# A nanobody against a DRTGG domain-containing protein

The target is a DRTGG domain-containing protein from a Clostridiaceae bacterium. Its binding site combines a helix near the N-terminus, neighboring loops and an acidic C-terminal tail.

Target sequence: MAYQINHPLKVEEVISALSLNLITDIYDNREVSTGYCCDMLSWVISKLEATACWFTILNSLNVIAVATLSDCPMVVITECEGQIDPNVIVKAKEERVVICSTPMNSFMAACALHNLFNSSSED

Starting nanobody: EVQLVESGGGLVQPGGSLRLSCAASGFSRSFPVMAWFRQAPGKEREGVSGINTNVGITYYADSVKGRFTISSDNAKNTVYLQMNSLRPEDTAVYYCARIRLVPGVNPFLSELAYWGKGTLVTVSS

The predicted pose of the binder on its target:
């Protein structure tokens, strides 16, 4: 079942509009056209779409591995003030995985992203 | 065209309180944060506080943490700055602005779009 949106966004736009804390680099500033909320890695491997912003409370090396395999444009670690194990940050940078954090829970963050996809632009 | 109208400035004694308001014309995807800056005589303008009105995430300069509280009323497109425990060094013209955060940068060094005309706050005995 395809998720429908009015406006795809770039990674930088998602970060700015949701006030996310950028942990890594943005790299290629890829396109984001959907979101996915899941903390069960085996499920994420089978379901995560290539243009999805992945919301998760997990902050381990396994997140980096799954994000690399799925080639998703960004990962947002939710319910997180930005403290992430330095080893995870190093690996994310090595694999060029975009990691952000936010104190919002995954529902709040996903709803905010949804509203951005379907809002009118004033620009 | 975005317009910002500040109000609520005035004269207050040290230890007193004031509440500033900033009314804005709608939401901007490009500049999602409403922020307060201030400029004292002979000093450079400095960031005070900000709020992303869409998601409720707030920012404060170290000099005002614990004394100032920023909030929003999205139905009125208005942002408030509650200033408690005011000190003479808080004396300044306070400006409201819409800003866009640059990822990984201090929010008060971010890209600005619009400024209001400012409202004067004087803290003196």
């Amino acid at each position: 079942m395809a998720y429908q949106i009015n406006h795809p966004l770039k990674v930088e736009e998602v970060i700015s509009a949701l006030s996310l804390n950028l942990i890594t680099d943005i790299y290629d500033n890829r396109e984001v056209s959907t979101g996915y909320c899941c903390d069960m890695l085996s499920w994420v491997i089978s379901k995560l779409e290539a243009t999805a912003c992945w919301f998760t409370i997990l902050n381990s090396l396994n997140v980096i591995a799954v994000a690399t395999l799925s080639d998703c444009p960004m990962v947002v670690i939710t319910e997180c003030e930005g403290q992430i194990d330095p080893n995870v940050i190093v690996k994310a940078k090595e694999e060029r995985v975009v990691i952000c954090s936010t104190p919002m829970n995954s529902f709040m963050a996903a709803c905010a992203l949804h509203n951005l996809f379907n809002s009118s632009s004033e620009d | 065209e975005v317009q910002l109208v500040e109000s609520g400035g005035g004269l207050v004694q040290p230890g007193g309180s004031l509440r500033l308001s900033c009314a804005a014309s709608g939401f901007s995807r490009s500049f999602p944060v409403m922020a307060w800056f201030r400029q004292a005589p002979g000093k450079e303008r400095e960031g005070v506080s900000g709020i992303n009105t869409n998601v409720g995430i707030t920012y404060y300069a170290d000099s005002v943490k614990g004394r100032f509280t920023i909030s929003s009323d999205n139905a009125k497109n208005t942002v408030y700055l509650q200033m408690n425990s005011l000190r003479p060094e808080d004396t300044a013209v306070y400006y409201c602005a819409r800003i866009r955060l640059v990822p990984g940068v201090n929010p008060f060094l971010s890209e600005l779009a619009y400024w209001g005309k400012g409202t004067l706050v004087t803290v003196s005995s």

Numbering is sequential along each chain and follows no antibody scheme. All structures and binding effects here are computed and await experimental confirmation.

Initially, the binder's CDR1 loop reaches the target's A17 and tail, CDR2 lies across A17 to S19, P103 and M104, and CDR3 meets the region around E12. Each step mutates the baseline, the best design so far.

## The CDR1 and CDR3 loops

Step 1 makes P32L in CDR1, where the proline rests on the target's A17. There is reason to expect that it strengthens binding, and it becomes the baseline. The leucine has no steady contact, but neighboring binder residue F31 now meets the target's A17, A112 and N115. The binder's R29 leaves the target's S121, and its P103 leaves the target's L22. Removing proline's backbone constraint may let the loop settle differently.

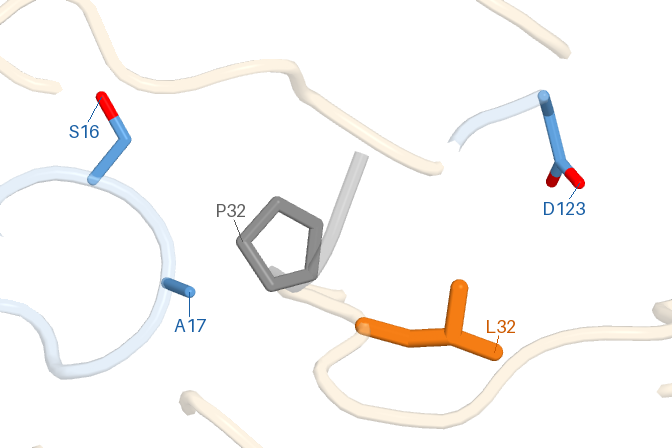
P32L near the target's S16, A17 and D123, with the old side chain gray, the new one orange and target residues blue. Throughout, dashed lines are the polar contacts of just the one model drawn; a bond that most other predictions lack is treated as absent in the text.

Step 2 makes G104T in CDR3, where the glycine only grazes the target's L22. Introducing it is predicted to lower binding sharply, so it is dropped. The variant has no reliable modelled pose. Glycine permits backbone angles that branched threonine resists, and the loop may need them.

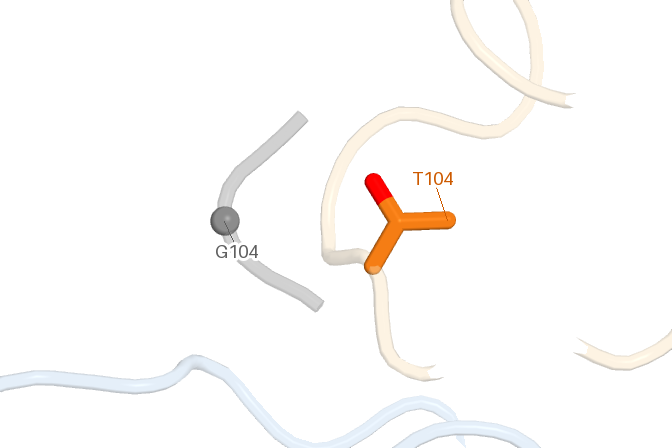
G104T laid onto the baseline's pose, with no target residue near enough to draw.

## CDR2 and the neighboring CDR1

Step 3 makes T53L in CDR2, at a threonine with no steady target contact. Given this mutation, the binder is predicted to bind better, and T53L joins the baseline. The leucine makes no steady contact either, so the effect is probably indirect. The binder's S28 gains a hydrogen bond to the target's D123, while its L32 and V55 settle against A17 and L18, respectively. The contacts that binder F31 acquired disappear.

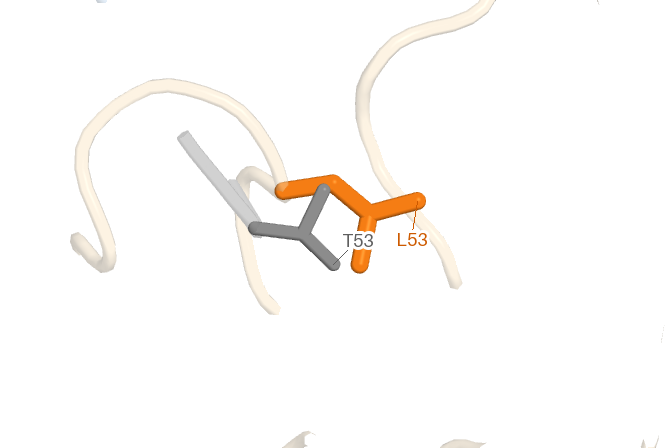
T53L, with no target residue close enough to be shown.

Step 4 makes R29S in CDR1. The arginine hydrogen-bonds to the backbone of the target's S120 and lies against S121. The variant shows much poorer predicted binding and is discarded. No dependable pose emerges. Serine is probably too short to reach the tail as arginine does, and it also gives up a positive charge near acidic residues.

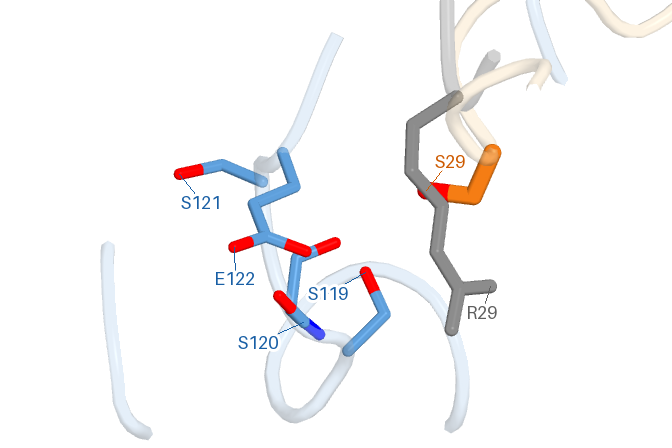
R29S overlaid on the baseline's pose, beside the target's S119, S120, S121 and E122.

Step 5 makes N54V in CDR2, where the asparagine brushes the target's A17, L18 and A112. In the model, this renders the current baseline far less sticky toward the target, so N54 stays. The variant cannot be placed with confidence, and such faint original contacts do not explain so large a loss.

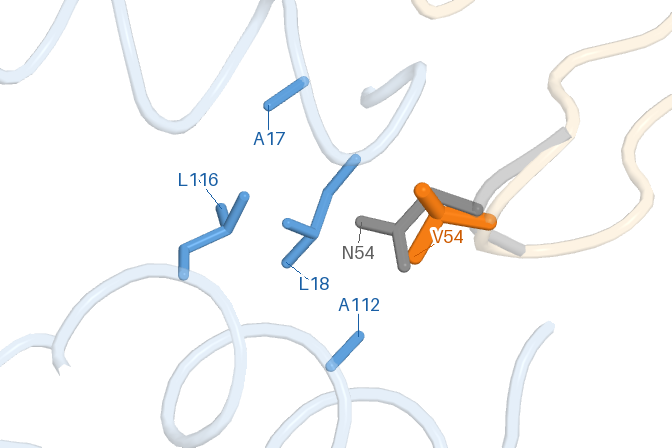
N54V laid onto the baseline's pose, near the target's A17, L18, A112 and L116.

## CDR1 along the tail and helix

Step 6 makes S30R, replacing a serine that hydrogen-bonds to the target's D123. We can expect stronger binding, and the mutation is carried forward. The arginine lies against D123, and the binder's R29 gains contact with the target's S119. No salt bridge appears, but a long, positive side chain plausibly suits a tail ending in E122 and D123.

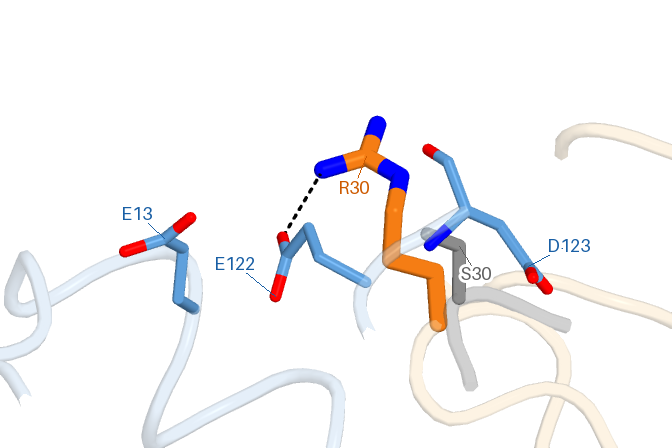
S30R with the target's E13, E122 and D123.

Step 7 makes S28T, at another serine hydrogen-bonded to the target's D123. Introducing it is predicted to leave binding about the same, so the baseline keeps S28. Threonine preserves the bond, and the backbone of binder R29 adds one to D123. The shared hydroxyl group probably explains why either residue serves.

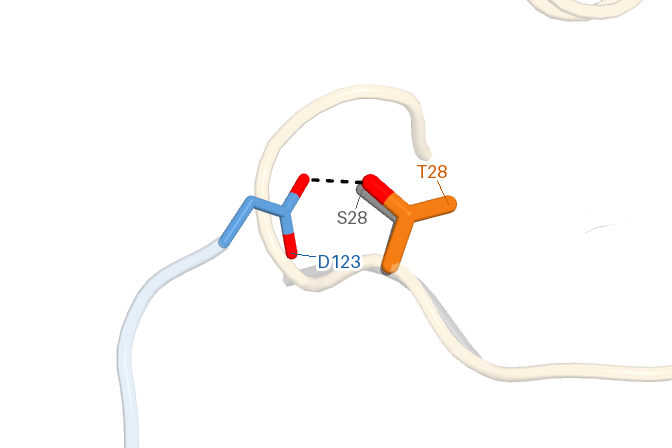
S28T beside the target's D123.

Step 8 makes L32A, shortening a side chain that now rests on the target's A17. The binder is expected to bind much as before, and L32 is retained. Alanine still touches A17. The binder's N54 gains a hydrogen bond to that residue's backbone, while its R29 loses the target's S119. Leucine's bulk seems dispensable, which fits the idea that step 1 helped by removing proline.

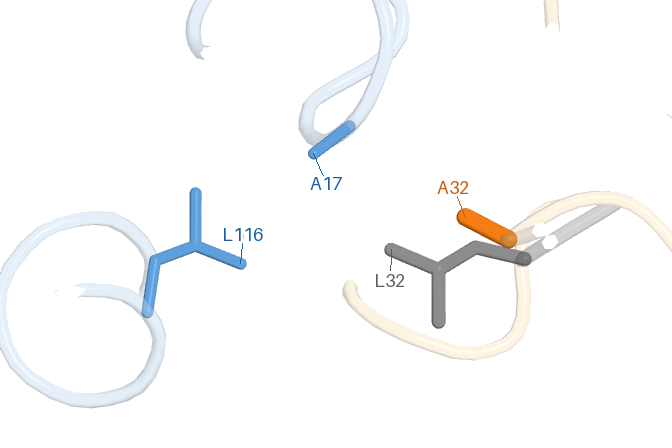
L32A near the target's A17 and L116.

## The later part of CDR3

Step 9 makes L112N, at a binder leucine with no steady target contact. This variant shows far poorer predicted binding and is set aside. The asparagine has no steady contact either, so the interface offers no explanation. The leucine may support CDR3 through hydrophobic packing within the nanobody, which a polar amide would do badly.

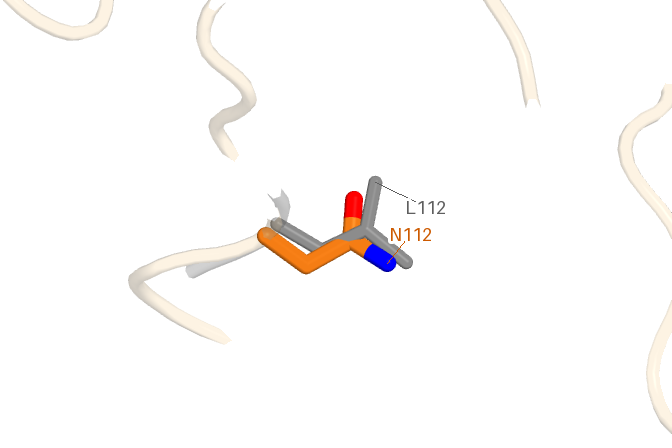
L112N in the binder, with no target residue within drawing range.

Step 10 makes N106D, where the asparagine also lacks a steady partner on the target. It leaves the binder about as sticky as before in the model and is not adopted. Aspartate likewise stays clear of the target, and its similar shape may be all the loop requires.

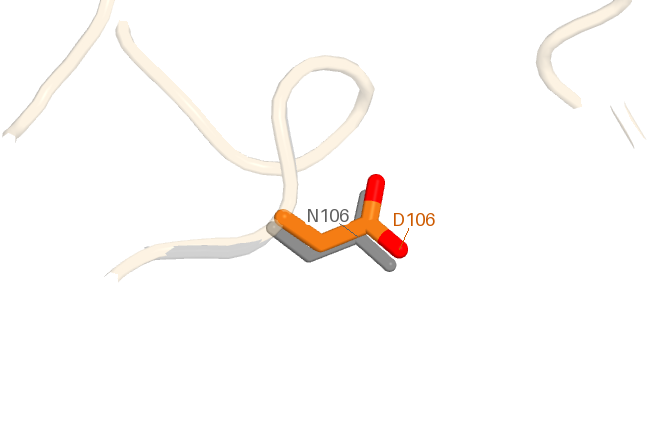
N106D, with no target residue near enough to appear.

Step 11 makes L109E, at another leucine that has no lasting hold on the target. There is reason to expect neither stronger nor weaker binding, so the baseline stands. Glutamate gains no steady contact, and may simply face solvent. Compare step 9: two leucines can both lack target contacts yet differ greatly in their tolerance of polar replacements.

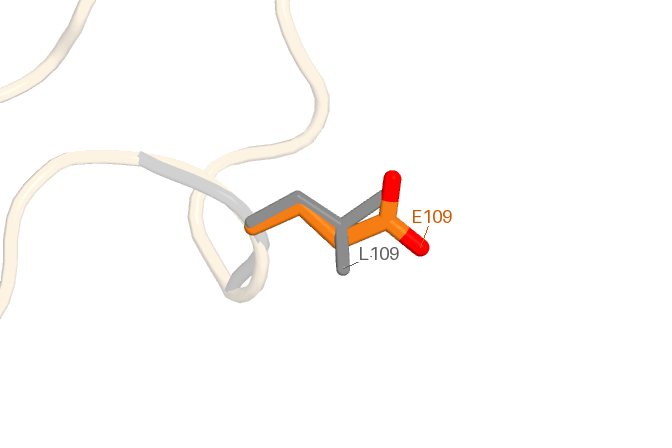
L109E, with no target residue close enough to draw.

## Around the target's A17, S19 and D123

Step 12 makes V33L in CDR1, where the valine lightly touches the target's S19. Introducing it is predicted to reduce binding greatly, and V33 is kept. Leucine makes no steady contact, and the binder's R29 loses the target's S119. These small changes hardly account for the outcome, though the longer side chain might disturb packing between the binder's loops.

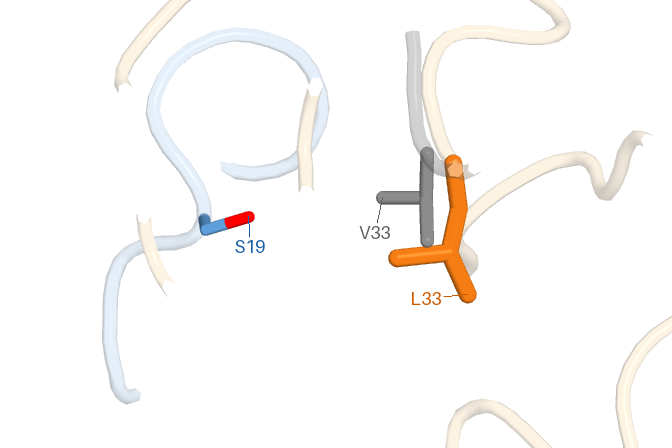
V33L beside the target's S19.

Step 13 makes N54V again, on a baseline that now includes S30R. Here the asparagine grazes the target's A17, A112 and L116. The binder is predicted to bind no differently, and the mutation is not kept. Valine just brushes A17. The contrast with step 5 suggests that R30 makes the complex more tolerant, although uncertainty in the earlier prediction could also contribute.

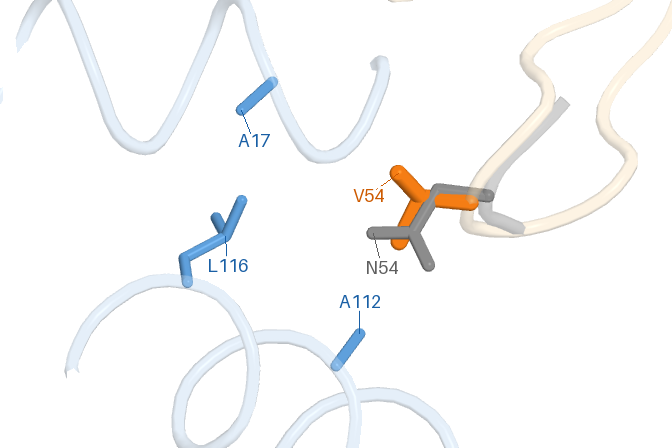
N54V near the target's A17, A112 and L116.

Step 14 makes L32I, at the leucine lying against the target's A17. The variant shows poorer predicted binding, so leucine remains. Isoleucine only skims the target's S16 and A17. Since alanine is tolerated, lost bulk is an unlikely cause. Isoleucine branches next to the backbone and, like proline, may restrict the loop's shape.

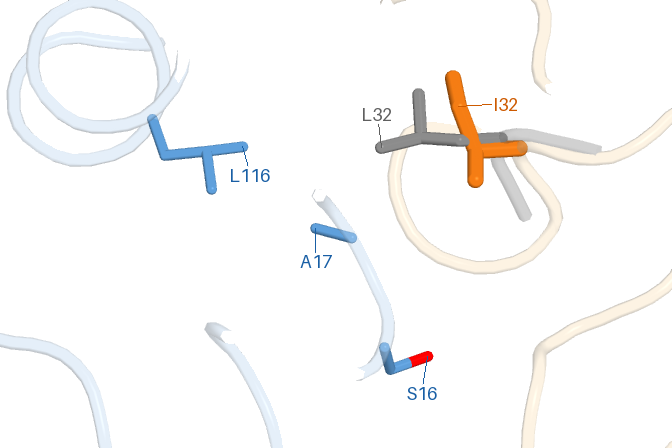
L32I with the target's S16, A17 and L116.

Step 15 makes R30E, reversing the charge of the arginine that rests on the target's D123. The modelled binder becomes less sticky, and R30 is retained. Glutamate finds no steady contact, and the binder's S28 loses its hydrogen bond to D123, though its N54 gains one to the backbone of the target's A17. Repulsion from the acidic tail would fit both this result and arginine's advantage over serine.

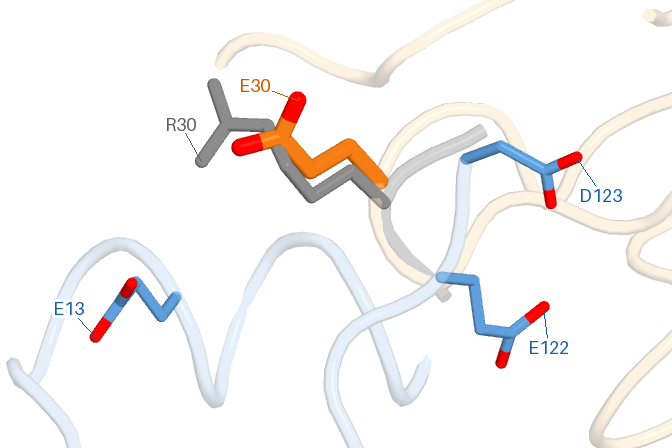
R30E near the target's E13, E122 and D123.

## The whole interface

The best design is the one reached in step 6, carrying S30R/P32L/T53L. It is predicted to bind far better than the starting nanobody, with moderate confidence in the modelled interface.

Final nanobody: EVQLVESGGGLVQPGGSLRLSCAASGFSRRFLVMAWFRQAPGKEREGVSGINLNVGITYYADSVKGRFTISSDNAKNTVYLQMNSLRPEDTAVYYCARIRLVPGVNPFLSELAYWGKGTLVTVSS

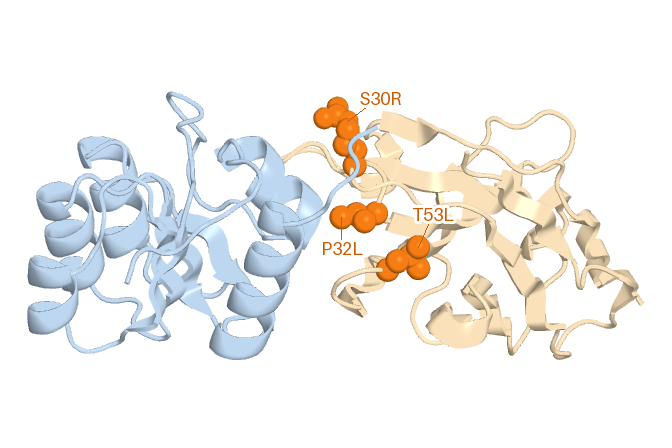
The final complex, with the target pale blue, the binder pale orange and the side chains that differ from the start as orange spheres.

The predictions favor a binder that meets the target's tail with long, positive side chains. Binder R29 lies against the target's H7, S119 and S121 and hydrogen-bonds to H7, while binder R30 rests on D123. A hydroxyl at binder position 28, from serine or threonine, bonds to D123 as well.

The rest of the modelled interface pairs polar groups with hydrophobic packing, though these residues are never mutated here. In CDR2, N52 and Y59 hydrogen-bond to the target's S19, and V55 and I57 cover its L18, P103 and M104. In CDR3, R100 forms a salt bridge with the target's E12, L101 lies on its S16 and S19, and the binder's P103 sits against its E12, I15 and I26.

Within the binder, the predictions favor leucine or alanine at 32, valine at 33, leucine at 53 and 112, and glycine at 104, probably for loop shape and support. Positions 106 and 109 tolerate the acidic residues tried, while valine at 54 is tolerated only with R30 present. The changes to avoid are shortening R29 to serine, placing a negative charge at 30, using proline or isoleucine at 32, enlarging V33 or G104, and making L112 polar.